Q: A proline within a helix of the target, a NIPSNAP domain-containing protein from Bacteroidota, lies between the heavy and light chains of an antibody Fv.

The target sequence is MYLFVELWKPKQAWLDLSTAERAAYFEPLGPVIGGLVEQGLEIIGWSINDAVTDMRGDYTYIGAYRMPNLEFAETFEKMVRSVGWYDYFEQINARGPLMAPPDVLGHSIGL

The starting Fv is VH: QVQLQQSGADLVRPGASVKLSCTASGFTFTDRYIHWVKQRPEQGLEWIGRIYLKSGVTKYAPKFQDKATLTADTSSNTAYLQLSSLTSEDTAVYYCGRGRLPTSWGQGTTLTVSS VL: DIVMTQSQKLMSTSVGDRVSITCKASQIVNKFVAWYQQKPGQSPKPLIYLAEFRYTGVPDRFTGSGSGTDFTLTINNVQSDDLADYFCLQWYRTPWTFGAGTKLELK

A model of the two together, with the target as the first chain:
Amino acid sequence: MYLFVELWKPKQAWLDLSTAERAAYFEPLGPVIGGLVEQGLEIIGWSINDAVTDMRGDYTYIGAYRMPNLEFAETFEKMVRSVGWYDYFEQINARGPLMAPPDVLGHSIGL
Amino acid sequence: QVQLQQSGADLVRPGASVKLSCTASGFTFTDRYIHWVKQRPEQGLEWIGRIYLKSGVTKYAPKFQDKATLTADTSSNTAYLQLSSLTSEDTAVYYCGRGRLPTSWGQGTTLTVSS
Amino acid sequence: DIVMTQSQKLMSTSVGDRVSITCKASQIVNKFVAWYQQKPGQSPKPLIYLAEFRYTGVPDRFTGSGSGTDFTLTINNVQSDDLADYFCLQWYRTPWTFGAGTKLELK
Repeated sequence: MYLFVELWKPKQAWLDLSTAERAAYFEPLGPVIGGLVEQGLEIIGWSINDAVTDMRGDYTYIGAYRMPNLEFAETFEKMVRSVGWYDYFEQINARGPLMAPPDVLGHSIGL
Repeated sequence: QVQLQQSGADLVRPGASVKLSCTASGFTFTDRYIHWVKQRPEQGLEWIGRIYLKSGVTKYAPKFQDKATLTADTSSNTAYLQLSSLTSEDTAVYYCGRGRLPTSWGQGTTLTVSS
Repeated sequence: DIVMTQSQKLMSTSVGDRVSITCKASQIVNKFVAWYQQKPGQSPKPLIYLAEFRYTGVPDRFTGSGSGTDFTLTINNVQSDDLADYFCLQWYRTPWTFGAGTKLELK
């Protein structure tokens, strides 16, 4: 089981689109997301990043997922690129095996 | 695994209406769209439309907007395709497919419109 | 409506061959194309979505490619079990539209 987090914000190319063009870009993405969910993607949640928070990352949107394995995560990354996402959005990703909090802290202790 | 069970073959007269059913089995309804597709031997596959089972919201291909009515009964996990004012052009096999993109398909229902 | 054209209605092949089935859209559909297999008397089965991604359980001898208007389903090392009709579908814009199909048969 993998944890996957993506943070993104609009590029100028997105801001230059009309509202109708933006909606049209998202419309065919529904089946892509739906297919991933059918194949094991769990959407933990999406959010709009609060304007004020301590140590704020400079991104507008948050997506968090659980995924079955590394191969799935790599396929997800390919699909995001395949739909032209990065023409419109700046994004960072973070992912790794889902671990219990004590195991993560133990790793940090043993550095 | 989701399975889709469609209603049995039907023989109807021109001018009548018919209501075809598609029942999903498998406990979780994580994918809430049902699509309907018409197949005739030389005409291939034609997308009729889709319904979101939970809300009943529909989208139709323009060709079928005055022919087809999609409904759903969420308590029984059943989607319905009603076809009105039947003609010989409505003779076909009708499939339901589940998913945002149809991935699980029912076995098909043969509709024959004949006097 | 976006028309999906499969120019070959029938293709003859031999077991072990490589076969390419084409589909052309009348308008740009980017990568929003799926491929389905249908055997006689059966409902369609999904093979490929988003032009290139295989559904779970689909053998890796099935590959999809293309973007824009021109799409290809390639079957490497054809098996007798692969003899079927093959349809493309676009879902870029409603109404969703299928190609007319390509029947694959043995020589």

How should I read the site?

A: All structures and outcomes here are computed, not measured. Numbering is sequential along each chain; H: and L: mark the antibody's heavy and light chains, and target residues have no prefix. The proline is P31, on a largely nonpolar helical surface that includes P28, V32, M79 and V83. Each mutant is built on, and compared with, the best design so far.

Q: L:R93, in CDR-L3, grazes A24 and P28. What does L:R93→F do?

A: Predicted affinity falls sharply, and no reliable pose emerges. Such light contacts hardly explain it, though this edge may prefer a flexible polar side chain.

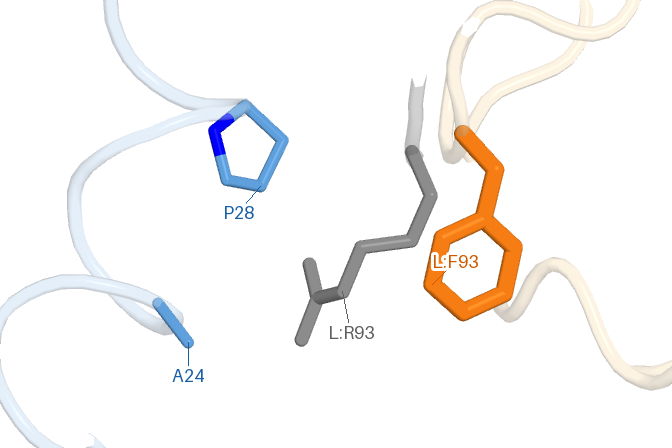
L:R93→F near A24 and P28, with the old side chain gray, the new one orange and target residues blue. Throughout, dashed lines are the polar contacts of just the one model drawn; some don't hold up in repeat predictions, and the text doesn't count them.

Q: H:R100 in CDR-H3 lies against G30, P31 and G34, while L:W91 touches P28 and P31 and hydrogen-bonds to the P28 backbone. What about H:R100→W/L:W91→F?

A: Predicted affinity falls. H:W100 keeps the same neighbors, but L:F91, lacking the indole NH, loses the hydrogen bond and touches only P31. Either change could be responsible.

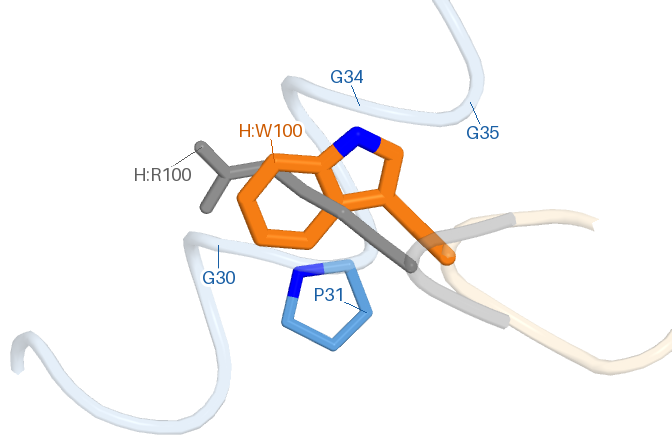
H:R100→W beside G30, P31 and G34.

Q: L:L50, in CDR-L2, nestles against V32, M79 and V83. How does L:L50→S fare?

A: There is a steep fall in predicted affinity, with no dependable pose. Serine is probably too small and polar to cover this hydrophobic patch.

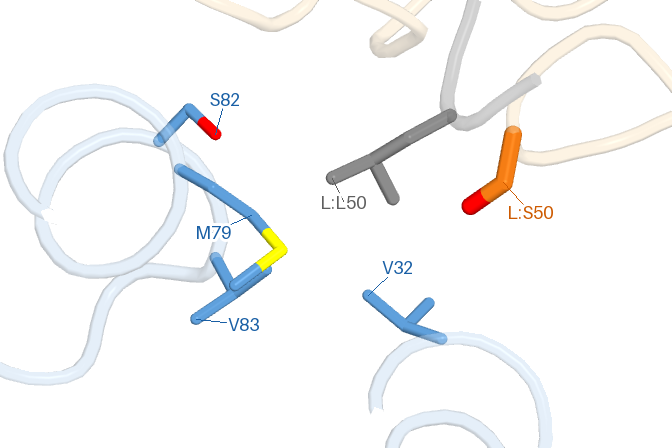
L:L50→S among V32, M79 and V83.

Q: H:T103 hydrogen-bonds to E38, and L:F32 in CDR-L1 rests on P28, L29 and V83. What follows from H:T103→L/L:F32→L?

A: Predicted affinity falls a long way, and the pose becomes uncertain. Both a hydrogen-bonding hydroxyl and an aromatic ring are gone, and their effects cannot be separated.

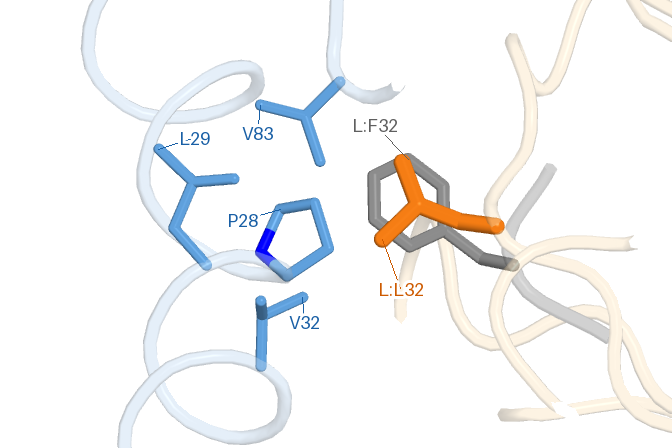
L:F32→L beside P28, L29 and V83.

Q: L:K31 leans on S82. And with L:K31→M?

A: Predicted affinity falls sharply, leaving no trustworthy pose. Methionine is similar in length but uncharged, so the charge may matter, although the S82 contact does not show why.

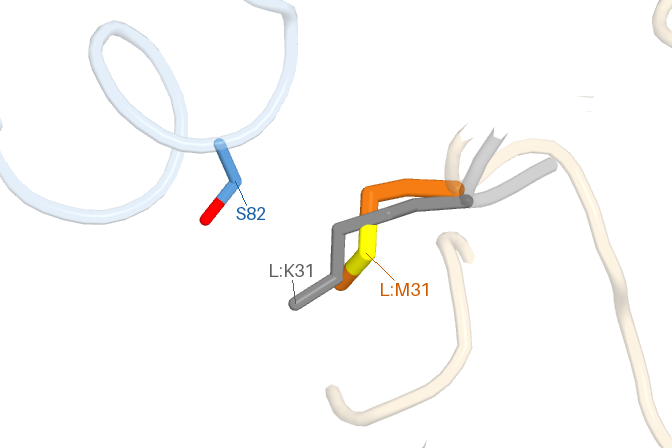
L:K31→M next to S82.

Q: H:R32, in CDR-H1, has no steady contact with the target. What happens with H:R32→K?

A: Predicted affinity rises, making this the best design so far. Lysine has no steady contact either, so any effect is presumably indirect.

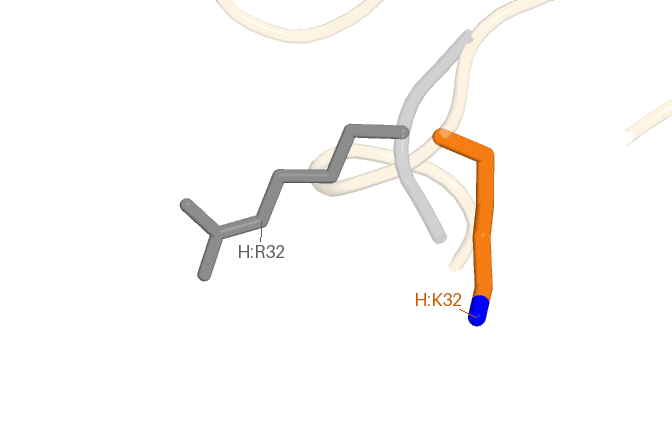
H:R32→K, with no target residue near enough to draw.

Q: H:R100 covers G30, P31 and G34, and L:Y55 brushes Q39. What of H:R100→E/L:Y55→L?

A: The pair brings a rise in predicted affinity, and both changes are carried forward with H:K32. H:E100 covers the same residues despite the reversed charge, while L:L55 has no lasting target contact. The contacts explain little, and neither change can take the credit alone.

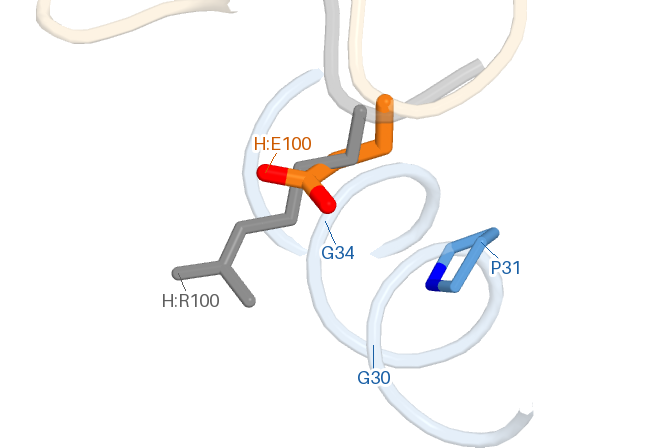
H:R100→E against G30, P31 and G34.

Q: L:F53 lies across T75, K78 and M79. How does L:F53→V compare?

A: Predicted affinity falls heavily, and no pose is well supported. Valine probably cannot span the surface that the flat ring covers.

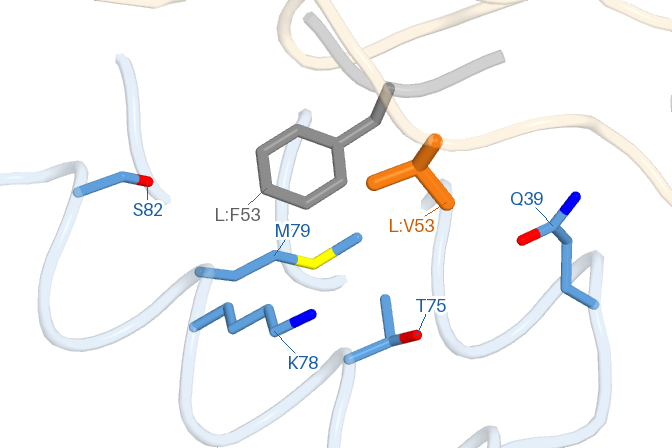
L:F53→V near T75, K78 and M79.

Q: L:W91 touches P28 and P31 and bonds to the P28 backbone. What does L:W91→F do alone?

A: Predicted affinity is about unchanged, so tryptophan stays. L:F91 keeps only P31, while L:F32 picks up V32. The hydrogen bond seems dispensable, which points to H:W100 as the trouble in the earlier pair, though the background now differs.

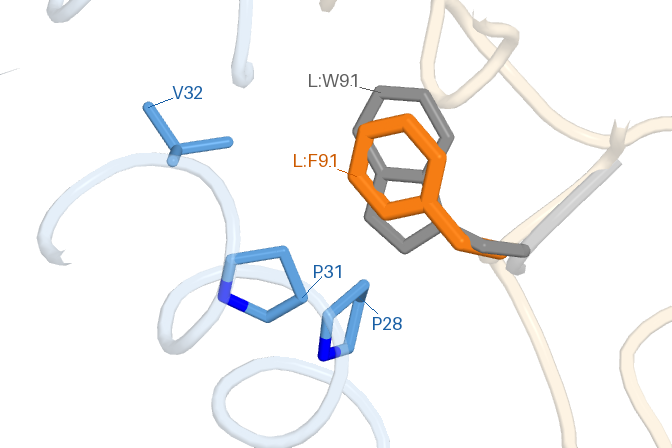
L:W91→F beside P28, P31 and V32.

Q: L:K31 meets S82, and L:F32 meets P28, L29 and V83. What about L:K31→V/L:F32→Y?

A: Predicted affinity holds roughly level, and the pair is not kept. L:V31 touches V83 instead of S82, and L:Y32 adds V32 to the ring's contacts. Lysine is evidently not indispensable here, but the changes could be neutral or could offset each other.

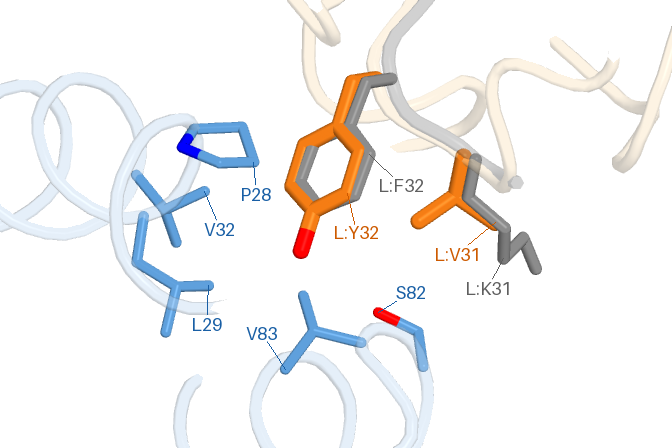
L:K31→V/L:F32→Y with P28, L29, V32, S82 and V83.

Q: In the best design so far, L:R93 rests on A24 and hydrogen-bonds to its backbone. What comes of L:R93→S?

A: Predicted affinity falls. Serine makes no steady contact, probably because it is too short. Together with the phenylalanine mutant, this suggests a need for both reach and a hydrogen-bond donor.

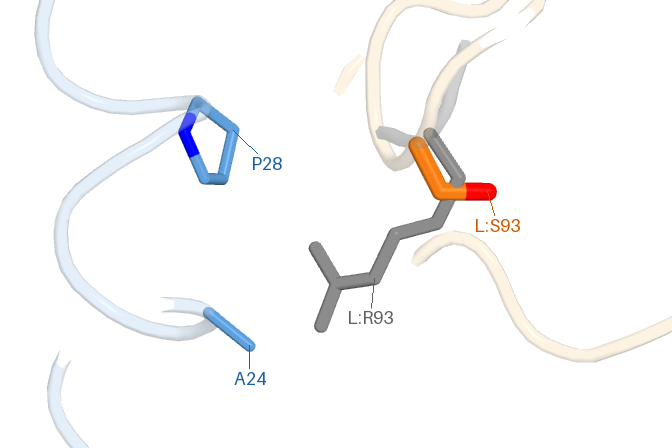
L:R93→S near A24 and P28.

Q: H:E100 sits on G30, P31 and G34. How about H:E100→I?

A: The fall in predicted affinity is large, and the pose is unresolved. Glycines leave the helix backbone exposed, which may suit flexible, polar arginine or glutamate better than branched isoleucine or bulky tryptophan.

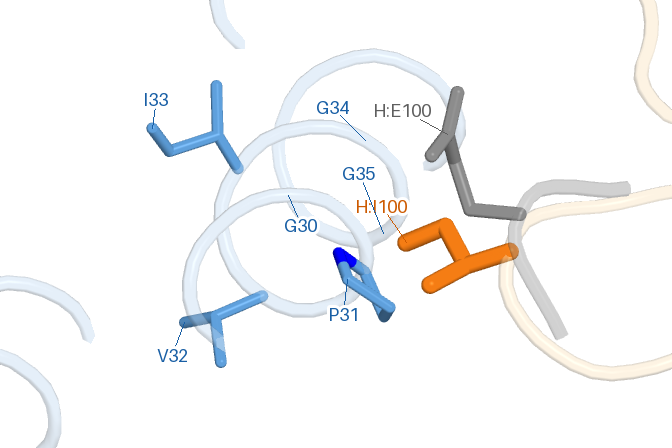
H:E100→I laid onto the earlier design's pose, near G30, P31 and G34.

Q: L:L50 contacts V32, M79 and V83, and L:Y92 contacts P28. What does L:L50→I/L:Y92→V give?

A: Predicted affinity falls. L:I50 loses V83, L:V92 only skims P28, and the bond from L:R93 to A24 disappears. Looser packing at either position could account for it.

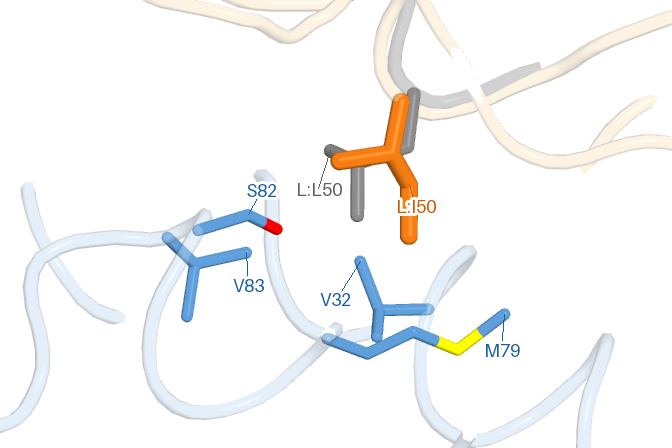
L:L50→I beside V32, M79 and V83.

Q: L:L50 sits on that same patch, with L:F53 alongside on T75, K78 and M79. And L:L50→M/L:F53→Y?

A: With these two, predicted affinity falls. L:M50 loses V83 and L:Y53 loses K78, although H:K59 gains a salt bridge to E27 and L:F32 reaches V32. The gains apparently do not make up for a poorer fit around M79, and either change may be the cause.

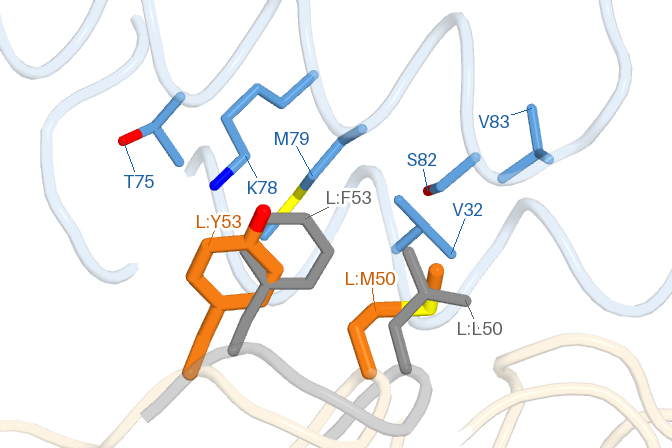
L:L50→M/L:F53→Y with V32, T75, K78, M79 and V83.

Q: L:Y92 rests against P28. What is the effect of L:Y92→N?

A: It gives a fall in predicted affinity. Asparagine scarcely reaches P28, and framework residue L:Y49 loses its hydrogen bond to Q39. Like valine, it probably offers the proline less surface than a ring does.

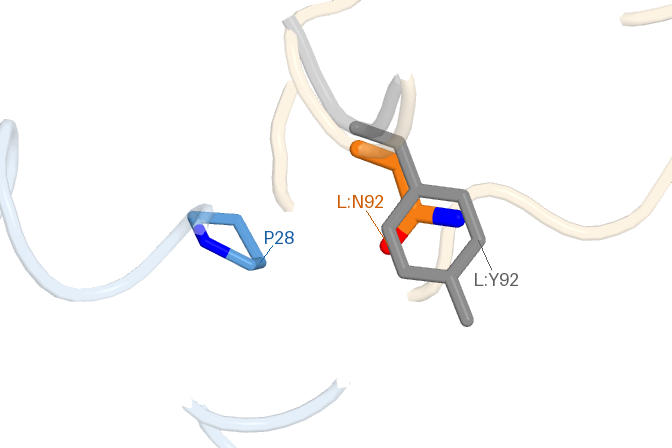
L:Y92→N next to P28.

Q: L:W91 lies against P28 and P31, bonded to the P28 backbone. What about L:W91→R?

A: Predicted affinity falls steeply, with no convincing pose. Arginine can donate hydrogen bonds, but it brings a charge between nonpolar prolines. Since phenylalanine is tolerated, the aromatic face seems to matter most.

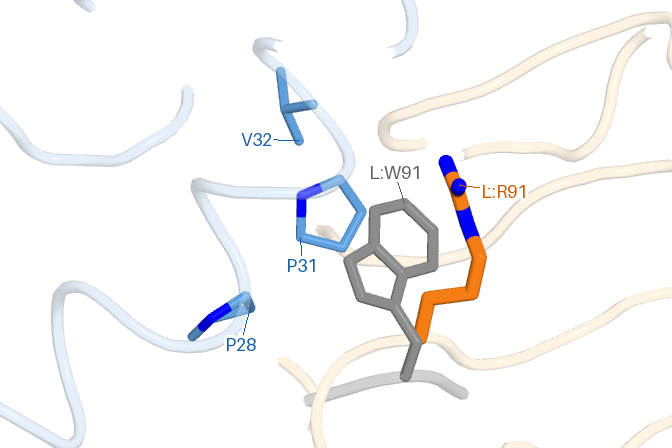
L:W91→R beside P28 and P31.

Q: L:F53 spans T75, K78 and M79. How does L:F53→W fare?

A: Predicted affinity falls far, and the binder has no settled placement. The indole may be too large; with valine seemingly too small, the fit looks narrow.

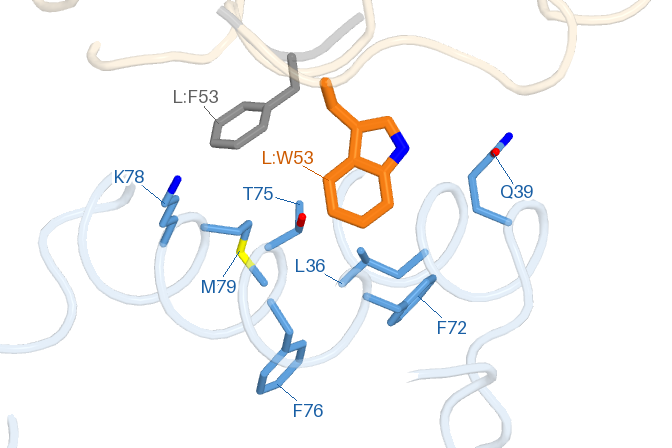
L:F53→W among Q39, T75, K78 and M79.

Q: L:F32 lies on P28, L29 and V83. What does L:F32→Y do by itself?

A: Predicted affinity rises, and the change is kept. Tyrosine holds those contacts and adds V32, perhaps seating the ring more fully. This suggests that L:K31→V cancels the benefit in the earlier pair.

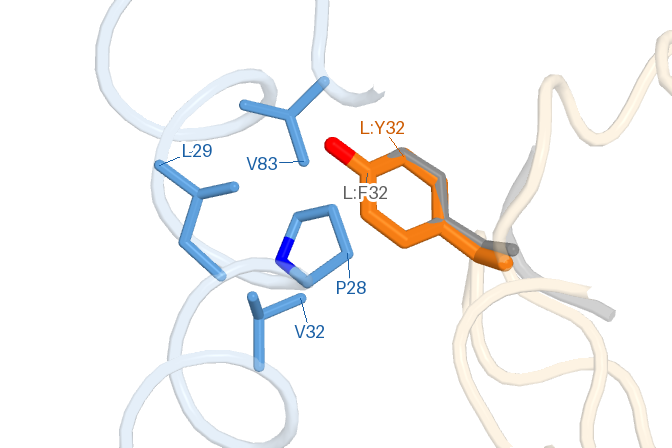
L:F32→Y against P28, L29, V32 and V83.

Q: Which design is best overall?

A: The one carrying H:R32→K/H:R100→E/L:F32→Y/L:Y55→L. Its predicted affinity is far above that of the starting design, and its interface is modelled with confidence.

Its sequence is VH: QVQLQQSGADLVRPGASVKLSCTASGFTFTDKYIHWVKQRPEQGLEWIGRIYLKSGVTKYAPKFQDKATLTADTSSNTAYLQLSSLTSEDTAVYYCGRGELPTSWGQGTTLTVSS VL: DIVMTQSQKLMSTSVGDRVSITCKASQIVNKYVAWYQQKPGQSPKPLIYLAEFRLTGVPDRFTGSGSGTDFTLTINNVQSDDLADYFCLQWYRTPWTFGAGTKLELK

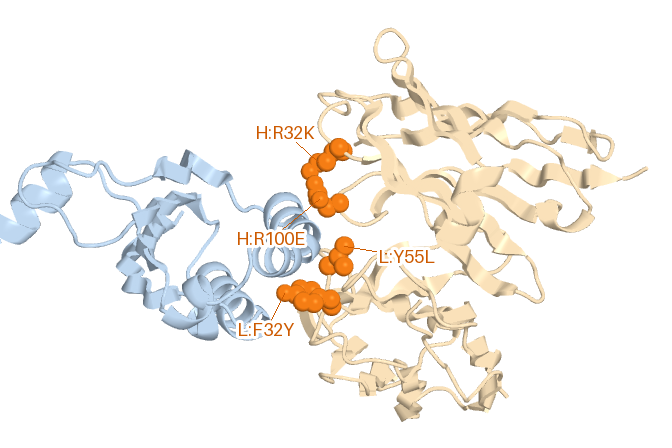
The whole final complex, with the target pale blue, the binder pale orange and side chains that differ from the start as orange spheres.

Q: What does this target want from a binder?

A: The predictions favor aromatic rings around its prolines: tyrosine at L:32 and tryptophan or phenylalanine at L:91. L:W96 and H:L101 also cover P31, though neither is varied. Tyrosine is preferred at L:92 too, although it is not among the final design's main contacts. Around M79, the predictions favor a close hydrophobic fit from L:L50 and L:F53, with L:Y49 alongside.

Toward the edges they favor polar side chains: L:R93 reaching the A24 backbone, L:K31 by S82 and a flexible charged residue at H:100. H:T103 keeps its bond to E38, though its own contribution is not isolated.

They disfavor a charge at L:91, a small polar residue at L:50, a much smaller or larger one at L:53, and hydrophobic replacements at H:100, L:31 or L:93.